A nanobody against a CbrC family protein

The starting design was a 114-residue nanobody (VHH), modelled with its framework, CDR2 and CDR3 resting against a CbrC family protein from Eubacteriales. All structures and binding outcomes here were predicted, with no experimental measurement behind them.

Target sequence, possibly one domain of the protein: MPFPVFKYHPDPFKTKIFKRRDAAVVCPCCEKETFVTYEGPFYSVEEVENLCPGCIASGAAAKKFDGAFQDSESADEVSDPEKLEELTCRTPGYCGWQQEYWRAHCDDYCAFLGCVGWRELEEMGLTAEVSEDPGLDAWFKENLTGLSNGGSLQGYLFQCLHCGKHLLHIDCD

Starting binder: QVQLVESGGGLVQAGGSLRLSCAASGSLSSSNTVGWYRQAPGKQRELVAAIYGGGFTNYADSVKGRFTLSRDNAKNTVYLQMNSLKPEDTAVYYCNVLGFGEYWGQGTQVTVSS

A model of the two together, with the target as the first chain:
């Protein structure tokens, strides 16, 4: 089976939200063996581990366990409820220090590209662009040079799928 | 310093095809996100197609099925094959590579006549 496509999380091995395993484990959703398991948050009453990528992409995991990969209150509003459903039920999440947040632009959710600090933003040429985001908290704007990937002040990089603009979410440990 | 050079634009009749190239003068990793954008007069720049490090390719709804993005890392080049061109595809087309600074080339003009 080919690895599924996640438009809101398009490079999930780079972000390390999936783990490639040396030995197979059983996915609790489809009850089949997998060498690739989801390592991110999944919000459900029942504790669920080792979900395979296919059960995420199809929405089978969210349905079987009545769960979600994002909190719907922790994402920007968009007008099409099917986009929220894709984000919460069929998109692998990411790991943050605090409650994860999902940025939107052009009335659609952005693609999560990974964790960044100031150094990474400089290397990408994105410092001016992300500093101009009116949706970014003023304190964070004033302290952007303190971003450190894996450090106390963490950036999470997003890209609009329509205009290509880059946005940040920021949290701290 | 990386330089990006767009080429392949021109004047074409509706229904025709063009292939745009984005050549990079530096090393272009398969992990780099590469996007094609376009801007028509009086409109905002919009994303046309992007290829991400994991191989996901995003296409704008208006071009899906007609345009194909491909990457040749050995040549440090990204291609946009544009088929079944329509007058509304008329724009200046730009490529951008995330991780090579905020570099926008001069772009390449595509004009589709009816």
């Amino acid at each position: 089976m080919p690895f599924p496509v996640f438009k809101y999380h398009p490079d999930p091995f780079k972000t390390k939200i999936f783990k490639r395993r040396d030995a197979a484990v059983v996915c609790p959703c489809c009850e089949k063996e997998t060498f690739v398991t989801y390592e991110g948050p999944f919000y459900s009453v029942e504790e669920v581990e080792n979900l395979c990528p296919g059960c995420i992409a199809s929405g089978a995991a969210a349905k079987k366990f009545d769960g979600a990969f994002q909190d719907s209150e922790s994402a920007d509003e968009v007008s099409d409820p099917e986009k929220l459903e894709e984000l919460t039920c069929r998109t692998p999440g990411y790991c943050g220090w605090q409650q994860e947040y999902w940025r939107a632009h052009c009335d659609d959710y952005c693609a999560f590209l990974g964790c960044v600090g100031w150094r990474e933003l400089e290397e990408m040429g994105l410092t001016a662009e992300v500093s101009e985001d009116p949706g970014l908290d003023a304190w964070f704007k004033e302290n952007l040079t303190g971003l450190s990937n894996g450090g106390s002040l963490q950036g999470y990089l997003f890209q609009c799928l329509h205009c290509g603009k880059h946005l940040l979410h920021i949290d701290c440990d | 310093q990386v330089q990006l050079v767009e080429s392949g634009g021109g004047l074409v009749q509706a229904g025709g095809s063009l292939r745009l190239s984005c050549a990079a003068s530096g090393s272009l990793s398969s992990s780099n996100t590469v996007g094609w954008y376009r801007q028509a007069p009086g409109k905002q720049r919009e994303l046309v197609a992007a290829i991400y490090g994991g191989g996901f390719t995003n296409y704008a709804d208006s071009v899906k099925g007609r345009f194909t993005l491909s990457r040749d890392n050995a040549k440090n080049t990204v291609y946009l094959q544009m088929n079944s061109l329509k007058p509304e595809d008329t724009a200046v087309y730009y490529c951008n590579v995330l991780g090579f600074g905020e570099y926008w080339g001069q772009g390449t003009q595509v004009t589709v006549s009816s």

Residues are numbered sequentially along each chain, not by an antibody scheme. In the binder's framework, Y37 hydrogen-bonded to target Q159 and lay against G164, while L47 leaned on target L161 and C163 and shared a backbone hydrogen bond with H162. In CDR2, Y52 covered target P10 and L113 and hydrogen-bonded to Q159, F56 rested on target V5, K7 and P10, and N58 met target L161 and bonded to its backbone. In CDR3, L98 sat against target M124 and L126. Each candidate was made from the best design so far, called the baseline.

The Y52R variant was predicted to be a worse binder than the baseline. The tyrosine had offered a ring to target P10 and L113 and a hydrogen bond to Q159. The variant could not be placed reliably, but a flexible, charged arginine was plausibly a poor substitute on that largely nonpolar patch.

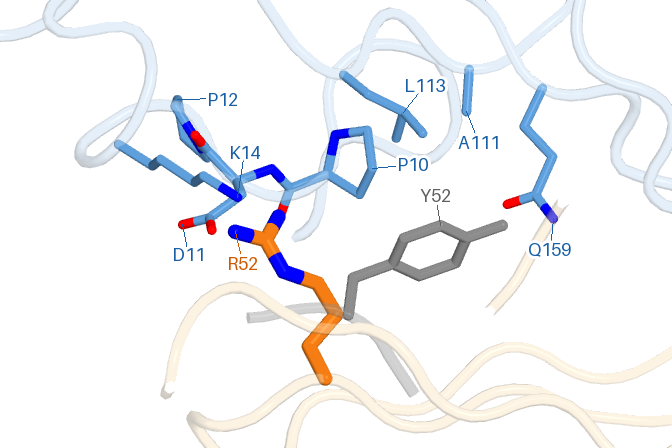
Y52R overlaid on the baseline pose, with the old side chain gray, the new one orange and target residues, including P10, L113 and Q159, blue. The close-ups each come from a single predicted structure, whose polar contacts are dashed; the discussion ignores those that don't recur across predictions.

G99S, in CDR3, seemed unfavorable to predicted binding. The glycine had only grazed target E123 and M124, and no dependable pose emerged with serine. Such faint contacts did not explain the decline.

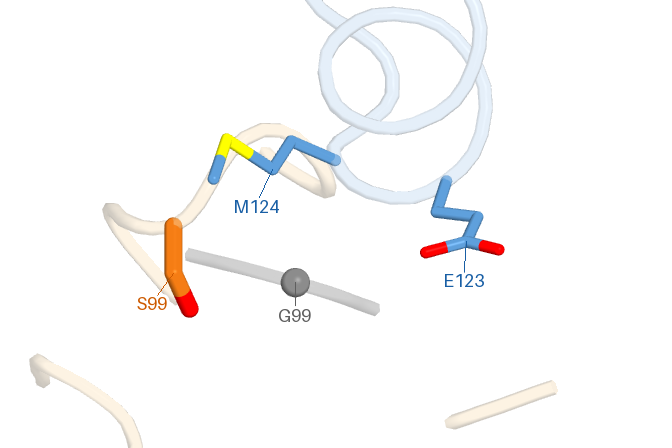
G99S overlaid on the baseline pose, beside target E123 and M124.

G99Y was expected to render the binder less potent than the baseline. It put a large aromatic group where glycine had skimmed target E123 and M124, and the resulting arrangement was uncertain. Bulk alone was an unconvincing explanation, since the small serine had also fared worse. The starting design remained the baseline.

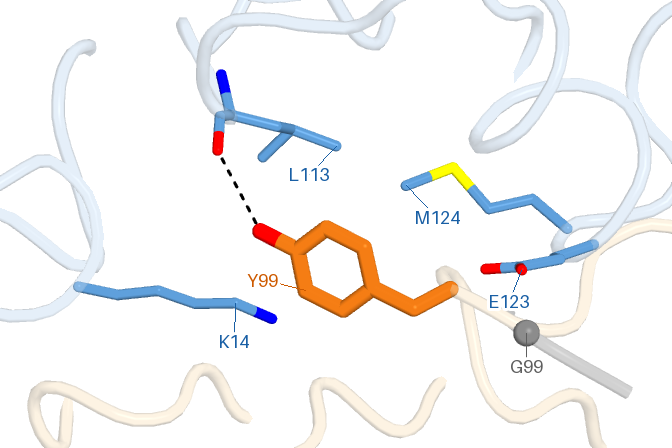
G99Y with target K14, L113, E123 and M124.

With E102H in place in CDR3, computed binding was stronger than for the baseline. The glutamate had hardly reached target G125, whereas histidine settled against G125 and L126 and formed a backbone-to-backbone hydrogen bond with target M124. A mostly neutral ring may have approached this stretch more easily than a carboxylate, given the target's nearby E122 and E123. E102H was carried forward.

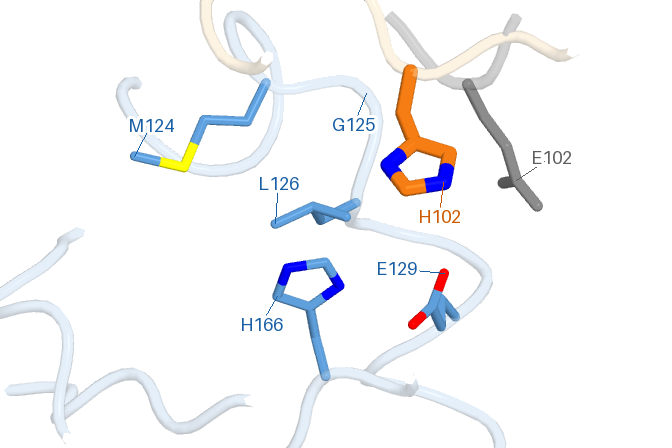
E102H with target M124, G125, L126, E129 and H166.

The F100W variant lost predicted affinity. Binder F100, in CDR3, had made only glancing contact with target E123, and the tryptophan version had no trustworthy placement. The larger ring might have disturbed the loop, but the contacts supplied no clear cause.

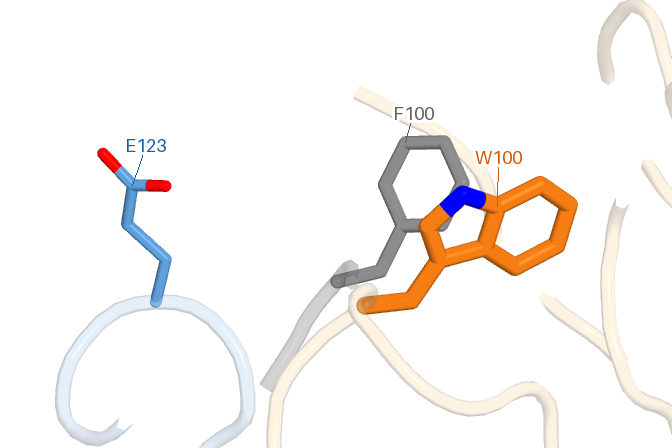
F100W beside target E123.

The L98Y+G99V variant probably bound much less strongly, according to the prediction. In this baseline, binder L98 lightly brushed target L113 and H166, and G99 did the same with target E123 and M124. Both mutations added bulk at adjacent CDR3 positions, and the pose became uncertain. Their separate effects could not be told apart.

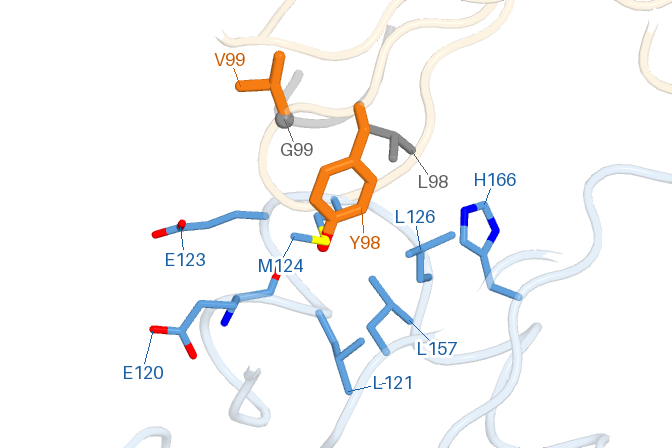
L98Y+G99V superposed on the baseline pose, near target E123, M124, L126 and H166.

The Y52S+F56Y candidate was modelled as a far worse binder than the baseline. Serine removed the ring that had covered target P10 and L113 and was probably too short to reach Q159. F56Y added a hydroxyl to a ring that had lain on nonpolar target V5 and P10. Either could have harmed CDR2 packing, and no reliable pose was available to distinguish them.

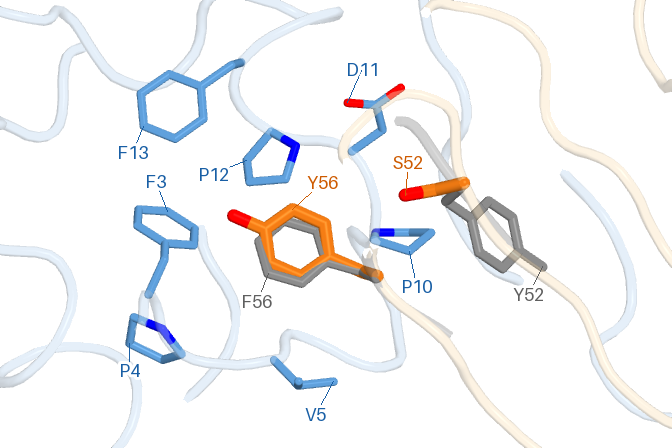
Y52S+F56Y superposed on the baseline pose, near target V5, P10, D11 and P12.

L98Y+H102F appeared strongly unfavorable to computed binding. Binder H102 had been bonded to the backbone of target M124 and lodged against G125 and L126, while L98 was only loosely engaged with target L113 and H166. The new contacts could not be established. L98Y had now featured in another large loss, which cast suspicion on it without clearing H102F.

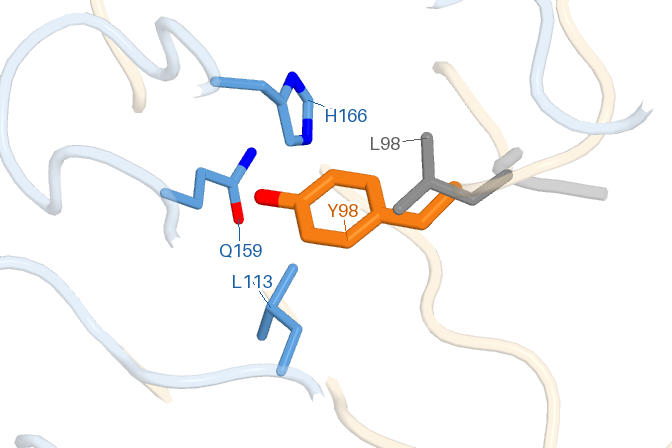
L98Y laid onto the baseline pose, with target L113, Q159 and H166.

Y52Q was predicted to make the binder far less potent than the baseline. Glutamine can form hydrogen bonds, as the tyrosine had with target Q159, but it has no flat aromatic face for target P10 and L113. Although its pose was unresolved, this single mutation suggested, together with Y52R, that a polar group could not stand in for the ring.

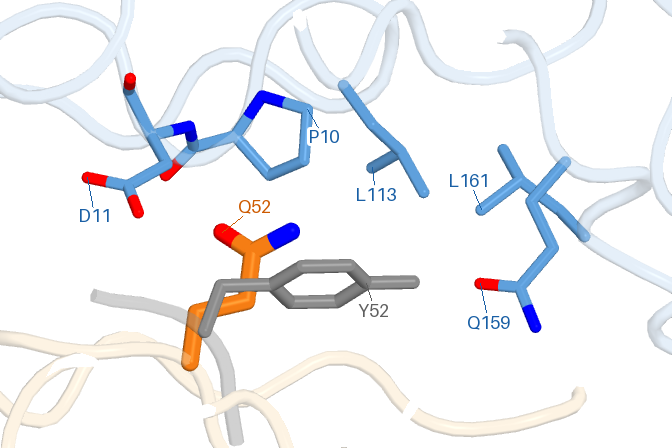
Y52Q laid onto the baseline pose, with target P10, L113, Q159 and L161.

With G54S+G99E in place, predicted binding was far stronger than for the baseline. In CDR2, a glycine that had scarcely met target D11 became a serine hydrogen-bonded to the backbone of target P10. In CDR3, the glycine near target E123 and M124 became a glutamate forming a salt bridge with target K14. Elsewhere, the backbone of binder S31 gained a hydrogen bond to K14, and binder L47 lost its packing against target L161.

Charge pairing could explain why glutamate suited position 99 when neutral serine and tyrosine had not, although the gain could not be divided between G99E and G54S. Both joined E102H in the baseline.

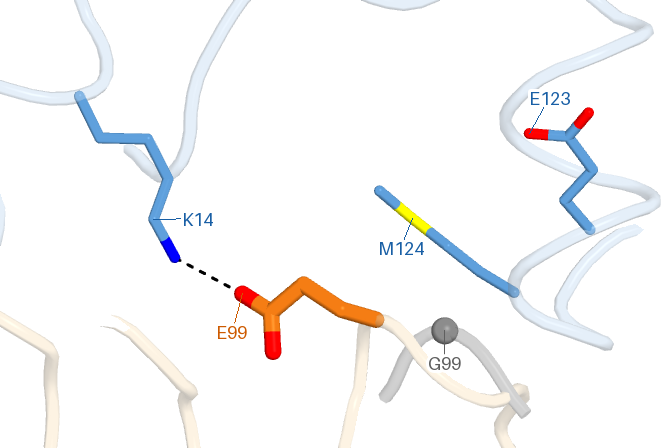
G99E with target K14, E123 and M124.

The S31D+Y52N variant lost a great deal of predicted affinity. Binder S31, in CDR1, had held target K14 through its backbone, and Y52 had still engaged target P10, L113 and Q159. No credible pose was found. Removing the ring matched the earlier losses at position 52, though the added charge at 31 may also have contributed.

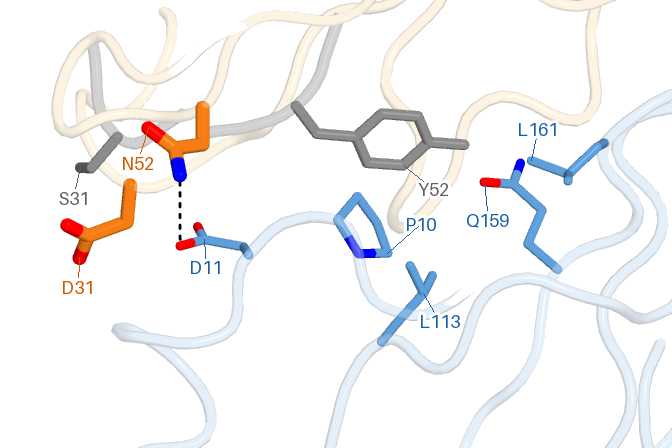
S31D+Y52N with target P10, D11, L113, Q159 and L161.

The G53V+N58V variant probably bound more strongly, as modelled. Binder G53 had been at the edge of contact with target D11, whereas valine pressed against it and hydrogen-bonded to it through the backbone. V58 gave up the asparagine's bond to the backbone of target L161 but stayed against that leucine, a suitable neighbor for a nonpolar side chain.

Binder S54 also gained backbone and side-chain hydrogen bonds to target D11, and binder L98 came to rest on target H166. Hydrogen bonds were lost from binder S31, Y37 and L47 to target K14, Q159 and C163, respectively. A closer fit around D11 may have outweighed these losses. Neither valine was tested alone, and both were carried forward.

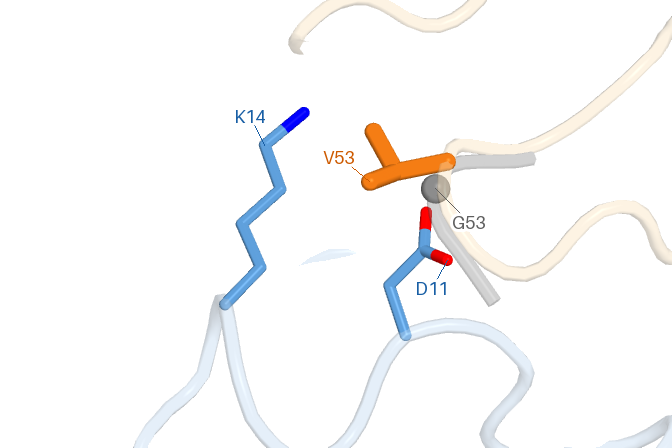
G53V with target D11 and K14.

The S54R+L98Y candidate was computed to be a much poorer binder than the baseline. Binder S54 had been hydrogen-bonded to target P10 and D11, and L98 had fitted against target M124 and H166. The variant's placement was unclear. Arginine might in principle pair with D11, but it could hardly reproduce the serine's short reach, and L98Y again confounded the comparison.

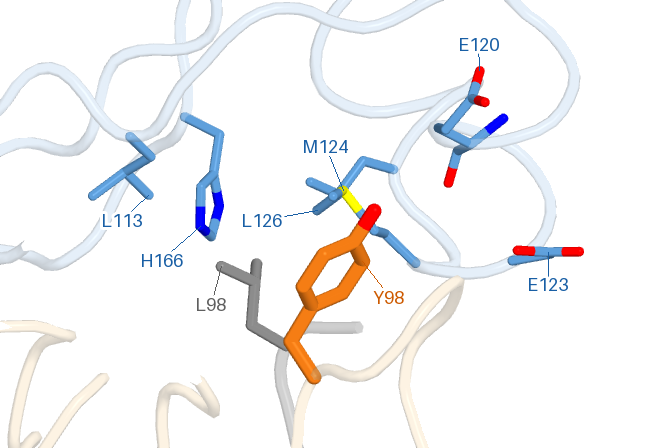
L98Y overlaid on the baseline pose, among target L113, M124, L126 and H166.

F100S+H102S seemed highly unfavorable to predicted binding. In this baseline, binder H102 lay against target E123 and made backbone hydrogen bonds with E123 and M124, while F100 only skirted E123. Serine retains the backbone groups needed for such bonds, yet no settled pose emerged, so one or both rings may have helped to hold CDR3 in position.

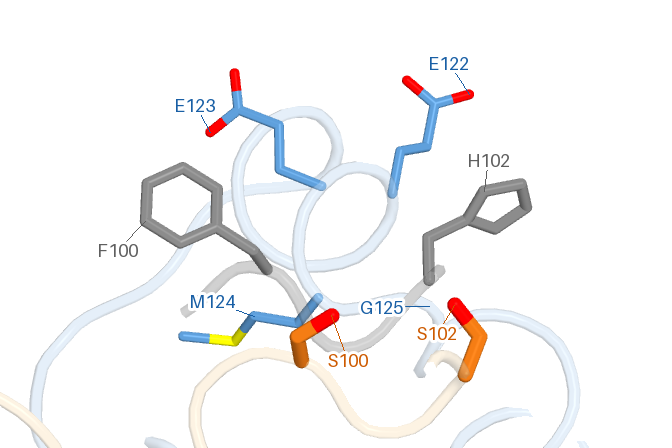
F100S+H102S with target E122, E123, M124 and G125.

G101F was expected to leave the binder much less potent than the baseline. This CDR3 glycine had shared a backbone hydrogen bond with target E123. Phenylalanine bonded to the backbone of target M124 instead and lay against L126 and H166, while binder L98 lost its packing with M124. The new hydrophobic contacts apparently did not compensate for rearranging the loop's hold on the target.

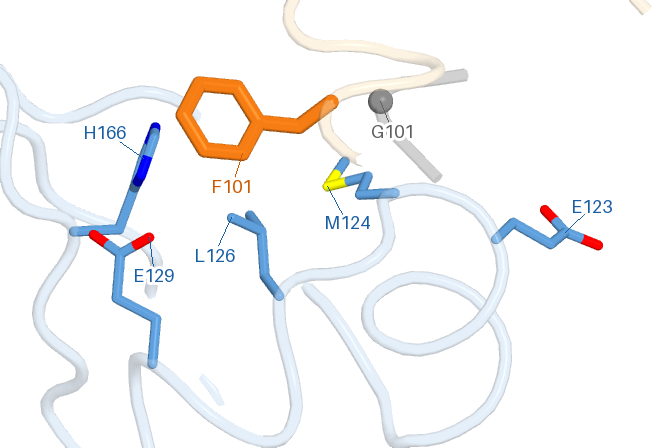
G101F with target E123, M124, L126, E129 and H166.

With L98A+E99H in place, modelled binding was far weaker than for the baseline. Alanine cut back the side chain that had reached target M124 and H166, and histidine removed the negative charge paired with target K14. The variant could not be positioned with confidence, and either change might have accounted for the drop.

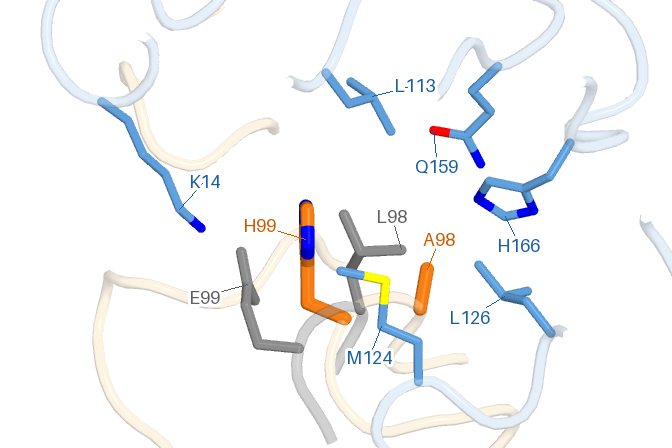
L98A+E99H with target K14, L113, M124 and H166.

The F56I+H102E variant suffered a large loss of predicted affinity. Isoleucine replaced the ring spread over target V5, K7 and P10, and glutamate returned to a position now lying against acidic target E123. The pose was indeterminate, but charge repulsion would fit the earlier benefit of E102H. The share owed to F56I remained unknown.

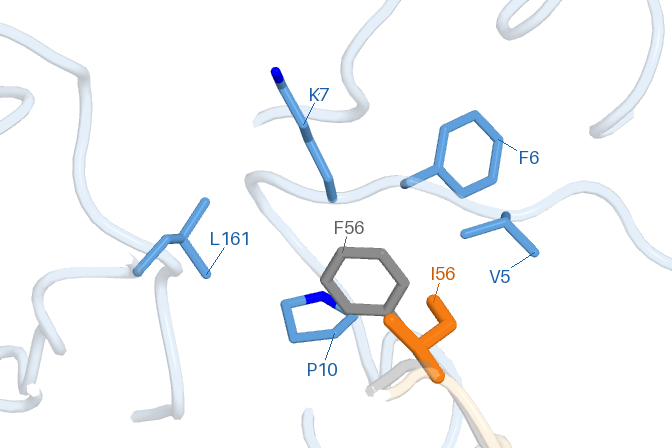
F56I superposed on the baseline pose, near target V5, K7, P10 and L161.

The T33E+S54F variant probably bound far less strongly, going by the prediction. Binder T33, in CDR1, had been in marginal contact with target D11 and K14, so a glutamate there could have met either repulsion or attraction. Phenylalanine removed the S54 hydroxyl from the hydrogen-bonding site at target P10 and D11 and may have crowded it. With no firm pose, these explanations stayed tentative.

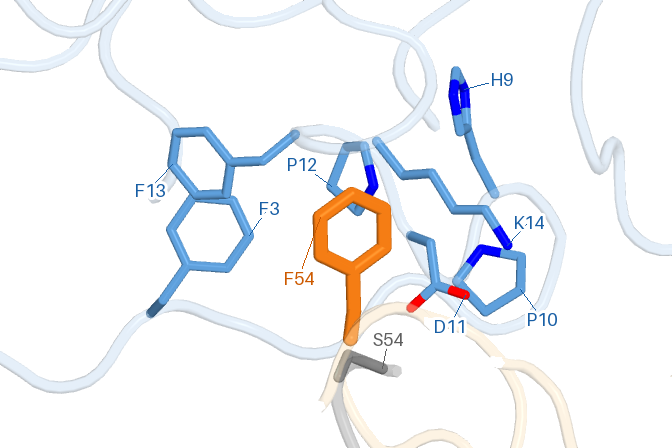
S54F laid onto the baseline pose, near target H9, P10, D11 and P12.

The best design overall was G53V+G54S+N58V+G99E+E102H. It was predicted to bind far better than the starting design, and its interface was modelled with confidence.

Final binder: QVQLVESGGGLVQAGGSLRLSCAASGSLSSSNTVGWYRQAPGKQRELVAAIYVSGFTVYADSVKGRFTLSRDNAKNTVYLQMNSLKPEDTAVYYCNVLEFGHYWGQGTQVTVSS

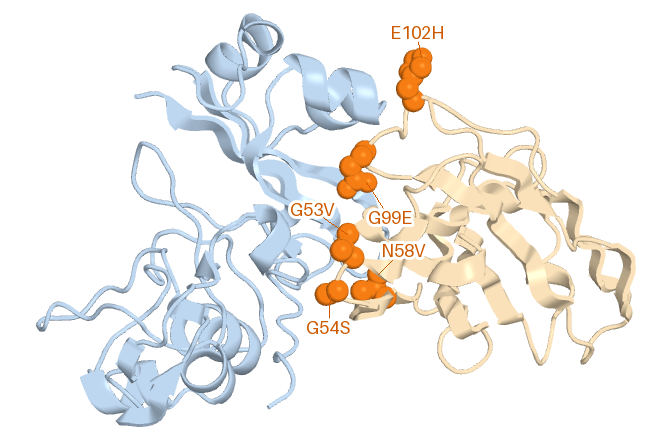
The whole final complex, with the target pale blue, the binder pale orange and the side chains that differ from the start as orange spheres.

The predictions favored a binder that kept tyrosine at position 52, with a ring for target P10 and L113 and a hydroxyl for Q159. Around it, they favored valine at 53 and a small hydrogen-bonding serine at 54 for the target's P10 and D11 loop, phenylalanine at 56 over target V5, K7 and P10, and valine at 58 against target L161. Framework L47 lay on target C163 and G164. In CDR3, the preferred pattern was leucine at 98 for target M124 and H166, glutamate at 99 for target K14, and glycine at 101 and histidine at 102 for backbone pairing along target E123 and M124. The preferences at 53, 54, 56, 58 and 98, and for glutamate at 99, rested on paired mutations and were less certain.

The predictions argued against replacing binder Y52 with a nonaromatic polar residue, enlarging F100 or G101, or returning an acid to 102. Candidates with a bulky residue at 54, or with tyrosine or alanine at 98, also fared much worse. Overall, they favored preserving the existing aromatic packing and adding well-placed polar contacts around it.